# Tuning an antibody Fv against a bacterial rhodanese-like domain-containing protein

Target sequence: MQTLTAEQLRRVIEGPQRVPVINVLDQDSYEQKHIPESVSVPLSEPNFVDQVDEQVSNCTDPVVVYCASSSCDASERAAEKLERAGFTGVRDFEAGVEGWAEAGYRLEGEGESRPN

Starting Fv, with heavy and light chains each numbered sequentially: VH: DVQLQESGPSLVKPSQTLSLTCSVTGDSVNSGRWSWIRKFPGNRLEYMGYVSRFGSEYYNPSLKSRISITRDTSKNQYYLDLNSVTTEDTATYYCANDRRGYWGQGTLVTVSA VL: DIVLTQSPATLSVTPGNSVSLSCRASQSVSINLHWYQQKSHESPRLLIKFASSLMSGIPSRFSGSGSGTDFTLSINSVETEDFGMYFCQQSHLGRYTFGGGTKLEIK

Predicted structure:
Amino acid sequence: MQTLTAEQLRRVIEGPQRVPVINVLDQDSYEQKHIPESVSVPLSEPNFVDQVDEQVSNCTDPVVVYCASSSCDASERAAEKLERAGFTGVRDFEAGVEGWAEAGYRLEGEGESRPN
Amino acid sequence: DVQLQESGPSLVKPSQTLSLTCSVTGDSVNSGRWSWIRKFPGNRLEYMGYVSRFGSEYYNPSLKSRISITRDTSKNQYYLDLNSVTTEDTATYYCANDRRGYWGQGTLVTVSA
Amino acid sequence: DIVLTQSPATLSVTPGNSVSLSCRASQSVSINLHWYQQKSHESPRLLIKFASSLMSGIPSRFSGSGSGTDFTLSINSVETEDFGMYFCQQSHLGRYTFGGGTKLEIK
């Protein structure tokens, strides 16, 4: 399983090719705060693999999964599930929402406000 | 080029099963997600369901007890079966790989006694 | 169920002018919102997927924006071939619903 750093993920998001960035937490957590340009596909959804497949053209396409923090294993479990289904371009952003914020990057969501 | 063509009856009686076939050329029914979508009189669209490349199925909850979507890889076709139809099932039925923008021409099915 | 409300129901425009079509979701759908065009006697045509990703072969005068609950399809300099019905469709959390549509017609 491949992983990436916050700086690498920022380059992916800002790059010319759209790479799906998947928040695997519950929708409520996604709505509170999430990485900009990411989409909510909770790992708990019955058709999780189908919903991720909707985000790509081919199972070989790059896709990034993430969850709350480096202590959250949901994104690793999501990546393993996708790999078992035949996805070959999956990378896990292990640092999650927390690591993104610690790197100094902006979050979006209902719980996010303009700088104080 | 991917092409989809619906075939089946244009008239079905109430309480019967509506069965439609989608013939696919230019791609395999095993390599994509293949949907059925219908358009009612009055321009209302309804997503009915799909069969995925992984063999999983999705059905709209409003239809779940009545709908089945299956595929036959040897014929490169997939099918819609809708049980116990009523006049409210009168619609134009489309087969589609809607995420990739491929649609059949649509077939009008009228449910009438 | 997530309800998509499209407004206006009908939009009359003179070719050459620009328009914006609105789709509002009853709850957040993130960017899982797609736009379709359907002309009389034709199948639906996917214009934009994931709020803003223009499909190959669709003219650049079409664009999409928004996230969450409020989405806009914009058409710069409407051409005569653009008249017809426009539908938004959401695919959030493995659920699939269409809006009621906006009819774009010649003024």

All structures and binding outcomes described here were computational predictions, not experimental measurements.

## Aromatic side chains at the interface

Trial 1 swapped F to Y at heavy position 54 and F to L at light position 50. Heavy F54 had rested against target V49, D53, C59, A85 and F87, and light F50 against target Q55. The calculation showed no preference, so the starting design remained the template. Both replacements kept much of that packing. Heavy Y54 added a hydrogen bond to target D53, perhaps offset by polar contacts lost elsewhere.

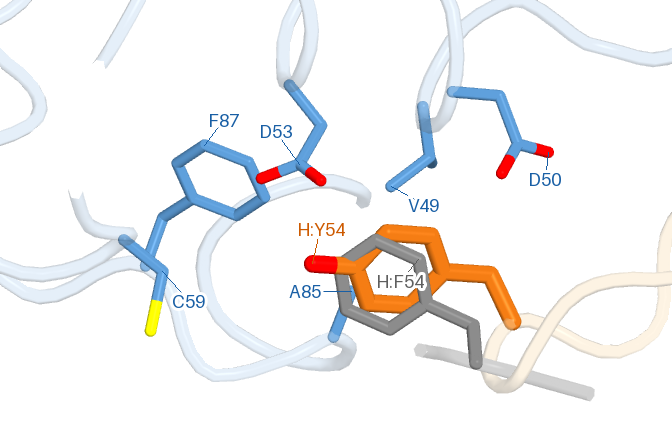
Heavy F (gray) to Y (orange) at position 54, with target V49, D53, A85 and F87 among the blue residues. These views use one predicted model apiece and draw its polar contacts as dashes; a bond that most other predictions lack is treated as absent in the text.

Trial 2 swapped Y to M at heavy position 50 and Y to F at light position 96, where the tyrosines had hydrogen-bonded to target D50 and E54, respectively. Predicted binding hardly changed. Both bonds disappeared, but heavy R33 formed a salt bridge with target D50, which may have compensated.

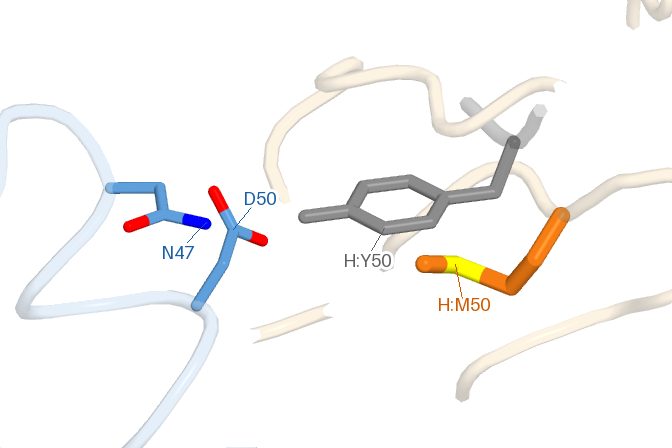
Heavy Y to M at position 50, beside target N47 and D50.

## The light-chain loops

Trial 3 swapped L to D at light position 93, which had touched target Q27, P42 and E45. This was strongly disfavored by the calculation. No reliable binding geometry emerged; a carboxylate near target E45 may have been repelled.

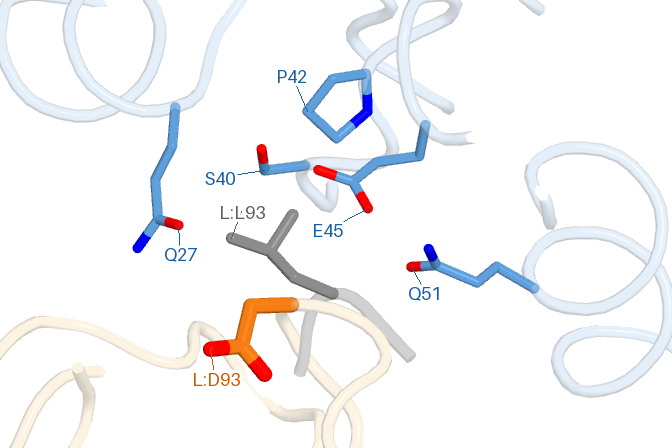
Light L to D at position 93, near target Q27, P42 and E45.

Trial 4 swapped S to K at light position 52, previously without lasting target contact. The swap was predicted to strengthen binding and entered the template. The longer, positive side chain reached target E37, and that salt bridge probably explained the gain.

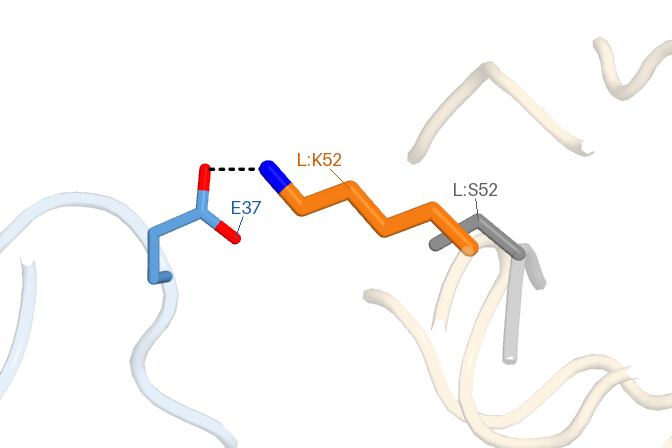
Light S to K at position 52, with target E37.

Trial 5 made three light-chain swaps: F to T at position 50, S to I at 91 and L to Y at 93. In the template, F50 lay against target R18 and Q55, S91 hydrogen-bonded to target E54, and L93 touched target P42. The combination was computed to be unfavorable. The Fv settled differently, with light Y93 against target Q27, Y30 and S40. Light T50 lost contact and light I91 offered no hydroxyl, so either could have contributed.

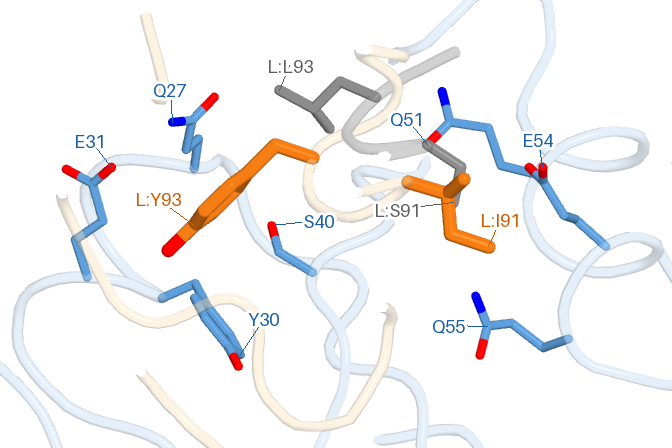
Light L to Y at position 93 and S to I at 91, near target Q27, Y30, S40 and E54.

## Heavy CDR2 and light CDR3

Trial 6 swapped F to P at heavy position 54, whose ring covered target V49, D53, A85 and F87. Binding was predicted to weaken sharply, and no dependable complex was obtained. Proline probably could not fill this largely hydrophobic patch and may have distorted the loop.

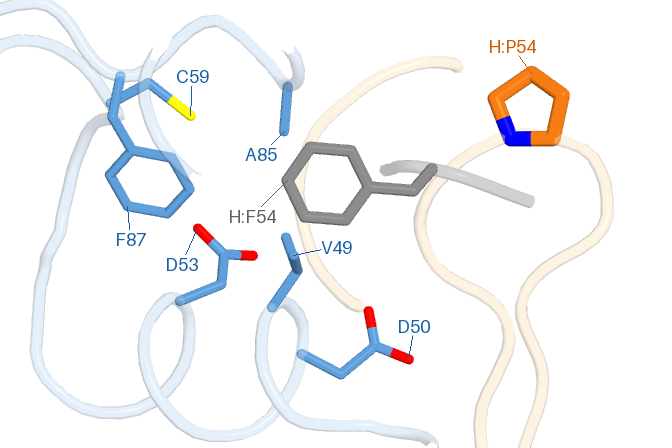
Heavy F to P at position 54, overlaid on the template's pose beside target V49, A85 and F87.

Trial 7 swapped S to T at heavy position 52, S to N at heavy 56 and L to G at light 93. Both serines had hydrogen-bonded to target D50, while the leucine touched target P42. The calculation favored the set, which became the template. Heavy T52 and N56 preserved the bonds, T52 added packing, and heavy Y58 engaged target N47 and D50. The backbone of light G93 bonded to target N47. A closer fit was a plausible cause, though no single swap could be credited.

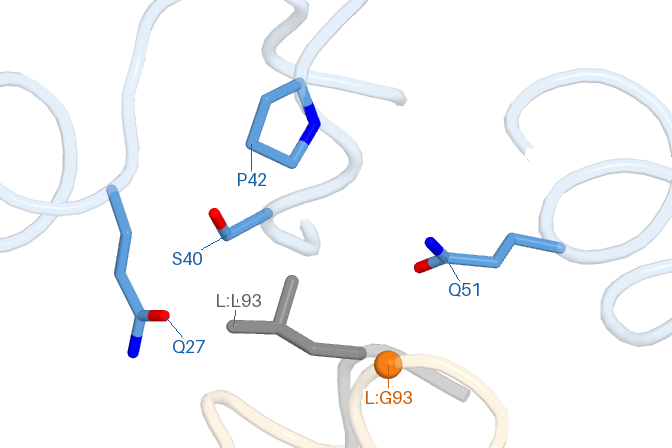
Light L to G at position 93, near target Q27, P42 and Q51.

## Contacts around target R18, S57 and N47

Trial 8 swapped S to V at light position 53, which only grazed target R18. The effect was computed to be neutral, and the swap was set aside. Valine leaned against the arginine, apparently to little benefit.

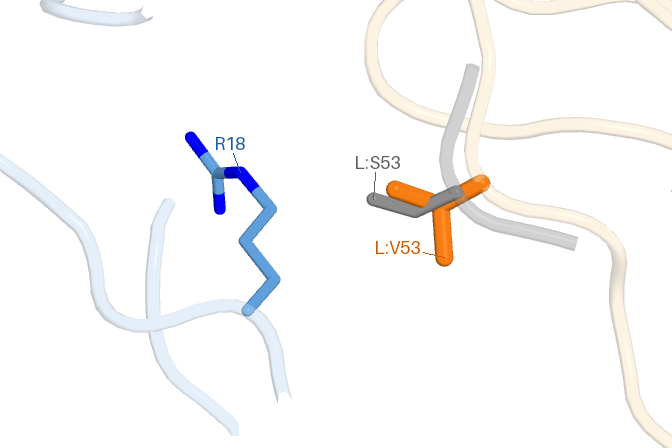
Light S to V at position 53, with target R18.

Trial 9 swapped R to K at heavy position 100, which had hydrogen-bonded to the backbone of target S57. Predicted binding stayed about level. Lysine merely brushed target S57 and N58, suggesting that the bond contributed little.

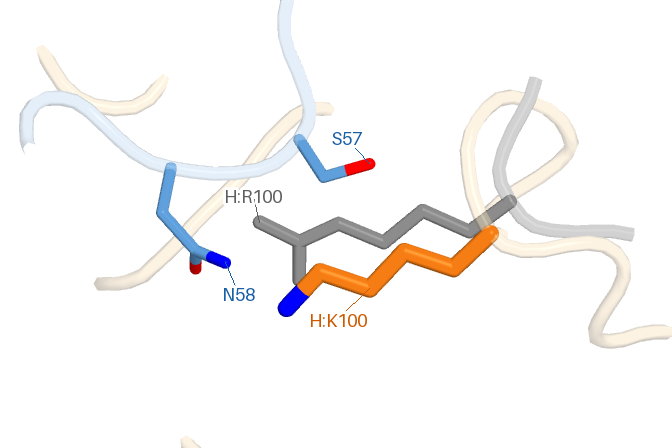
Heavy R to K at position 100, beside target S57 and N58.

Trial 10 swapped Y to N at heavy position 58, where tyrosine touched target N47 and hydrogen-bonded to target D50. The calculation heavily disfavored it. Asparagine made no persistent contact, and more distant interactions rearranged: heavy R99 lost its salt bridge with target E54, and heavy R53 its bond to target S57. The penalty could have arisen locally or through these wider changes.

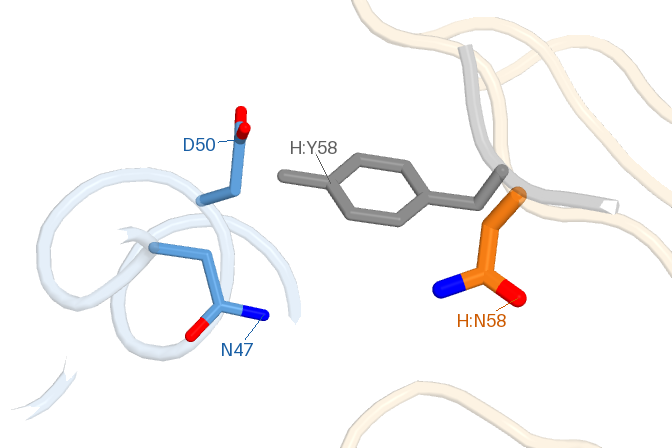
Heavy Y to N at position 58, beside target N47 and D50.

## Light CDR1 and its neighbors

Trial 11 made three light-chain swaps: S to I at position 30, I to Q at 31 and H to K at 34. Light S30 had touched target Y30 and V39 and bonded to the backbone of target S40. Light I31 also met target V39, while light H34 scarcely reached target E54. The set was computed to be highly unfavorable and yielded no trustworthy pose. Losing the serine hydroxyl or placing a polar group against valine could have mattered, but the causes were inseparable.

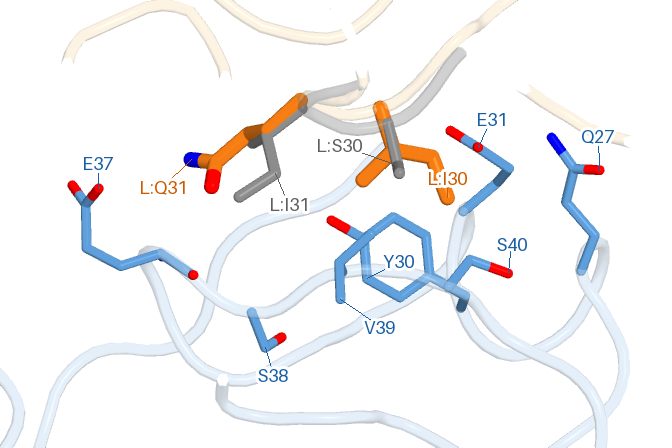
Light S to I at position 30 and I to Q at 31, overlaid on the template's pose near target Y30, V39 and S40.

Trial 12 swapped I to L at light position 31, against target V39, and S to V at light 53, at the edge of target R18. The pair was predicted to strengthen binding, and both were carried forward. Light L31 now spanned target E37 and V39, light V53 met target R18, and heavy R99 gained contacts with target E54. Since valine alone had been neutral, leucine's shape was the likely source of the gain, possibly with help from valine.

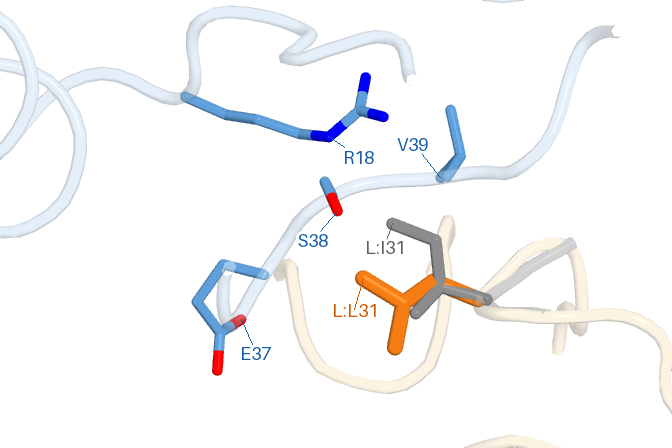
Light I to L at position 31, near target R18, E37 and V39.

## The acidic helix and the strand at target V39

Trial 13 swapped T to D at heavy position 52 and Y to Q at light 96, which had hydrogen-bonded to target D50 and E54, respectively. A large loss of binding was predicted. Light Q96 kept its bond but lacked the ring's packing, while heavy D52 sat close to target D50 and D53. Repulsion between these carboxylates was the likelier cause, although it was not tested separately.

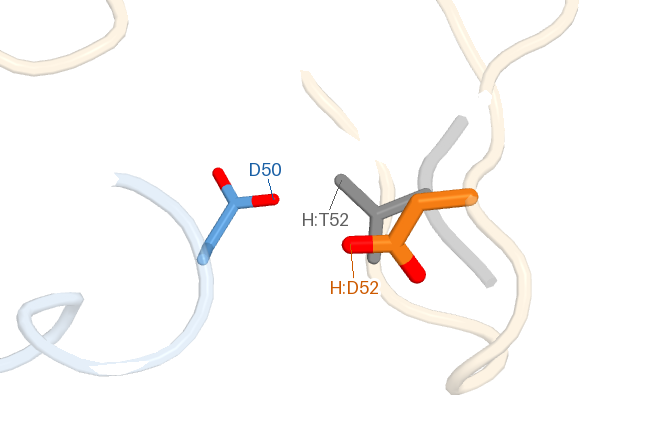
Heavy T to D at position 52, with target D50.

Trial 14 made three light-chain swaps: S to F at position 30, F to Y at 50 and Y to K at 96. The old residues had bonded to the backbone of target S40, lain against target R18 and Q55, and bonded to target E54, respectively. The calculation disfavored the result. Light Y50 gained bonds to the target backbone and light K96 formed a salt bridge with target E54, but light F30 gave up the serine's bond for broader packing. The new contacts apparently did not repay those lost.

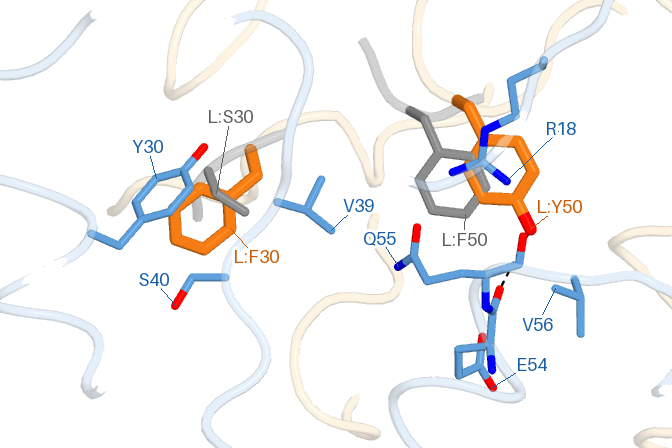
Light S to F at position 30 and F to Y at 50, near target Y30, S40, E54 and Q55.

Trial 15 swapped L to F at light position 31, against target E37 and V39. This was computed to be very unfavorable. Phenylalanine touched the same residues, but light S30 lost its bond to target S40, suggesting that the bulkier ring displaced the loop.

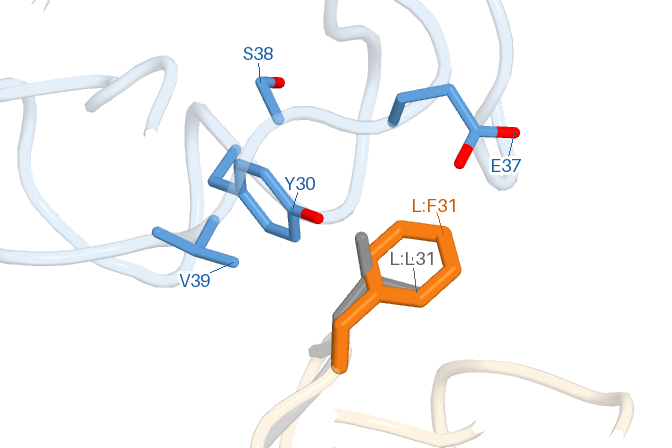
Light L to F at position 31, beside target E37 and V39.

Trial 16 swapped Y to V at heavy position 58, which contacted target N47 and D50. The calculation was essentially indifferent, and the template stood. Valine lost contact just as asparagine had, so missing tyrosine contacts alone could not explain trial 10. Valine may have supported the local backbone better, though the templates also differed.

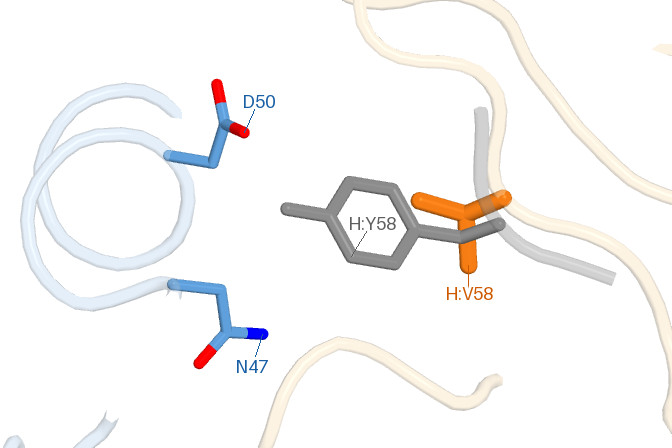
Heavy Y to V at position 58, beside target N47 and D50.

## What the target asks of a binder

The best design came from trial 12 and carried heavy T52 and N56 with light L31, K52, V53 and G93. The calculation strongly favored it over the starting Fv, and its interface was confidently modelled.

Final sequence: VH: DVQLQESGPSLVKPSQTLSLTCSVTGDSVNSGRWSWIRKFPGNRLEYMGYVTRFGNEYYNPSLKSRISITRDTSKNQYYLDLNSVTTEDTATYYCANDRRGYWGQGTLVTVSA VL: DIVLTQSPATLSVTPGNSVSLSCRASQSVSLNLHWYQQKSHESPRLLIKFAKVLMSGIPSRFSGSGSGTDFTLSINSVETEDFGMYFCQQSHGGRYTFGGGTKLEIK

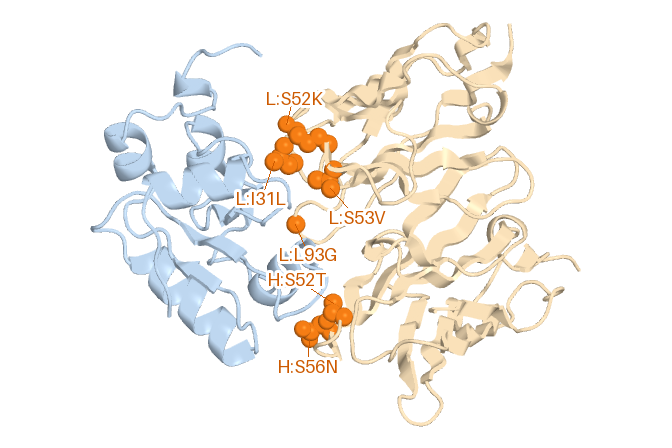
The final complex, with the target pale blue, the Fv pale orange and the swapped side chains as orange spheres.

The predictions favored an aromatic ring at heavy 54 over target V49, A85 and F87, and neutral hydrogen-bond donors at heavy 52 and 56 facing target D50. Heavy R53 paired with target D53, while the hydroxyls of light S91 and Y96 met target E54. Along the light chain, the calculations preferred lysine at 52 opposite target E37 and leucine at 31 against target V39. The best design also kept serine at light 30, bonded to the target backbone, and had glycine at light 93.

The predictions argued against acidic residues at heavy 52 or light 93, proline at heavy 54, asparagine at heavy 58 and phenylalanine at light 31. Overall, predicted binding benefited from complementing the target's negative charges and matching side-chain shape, whereas extra contacts alone did not guarantee a gain.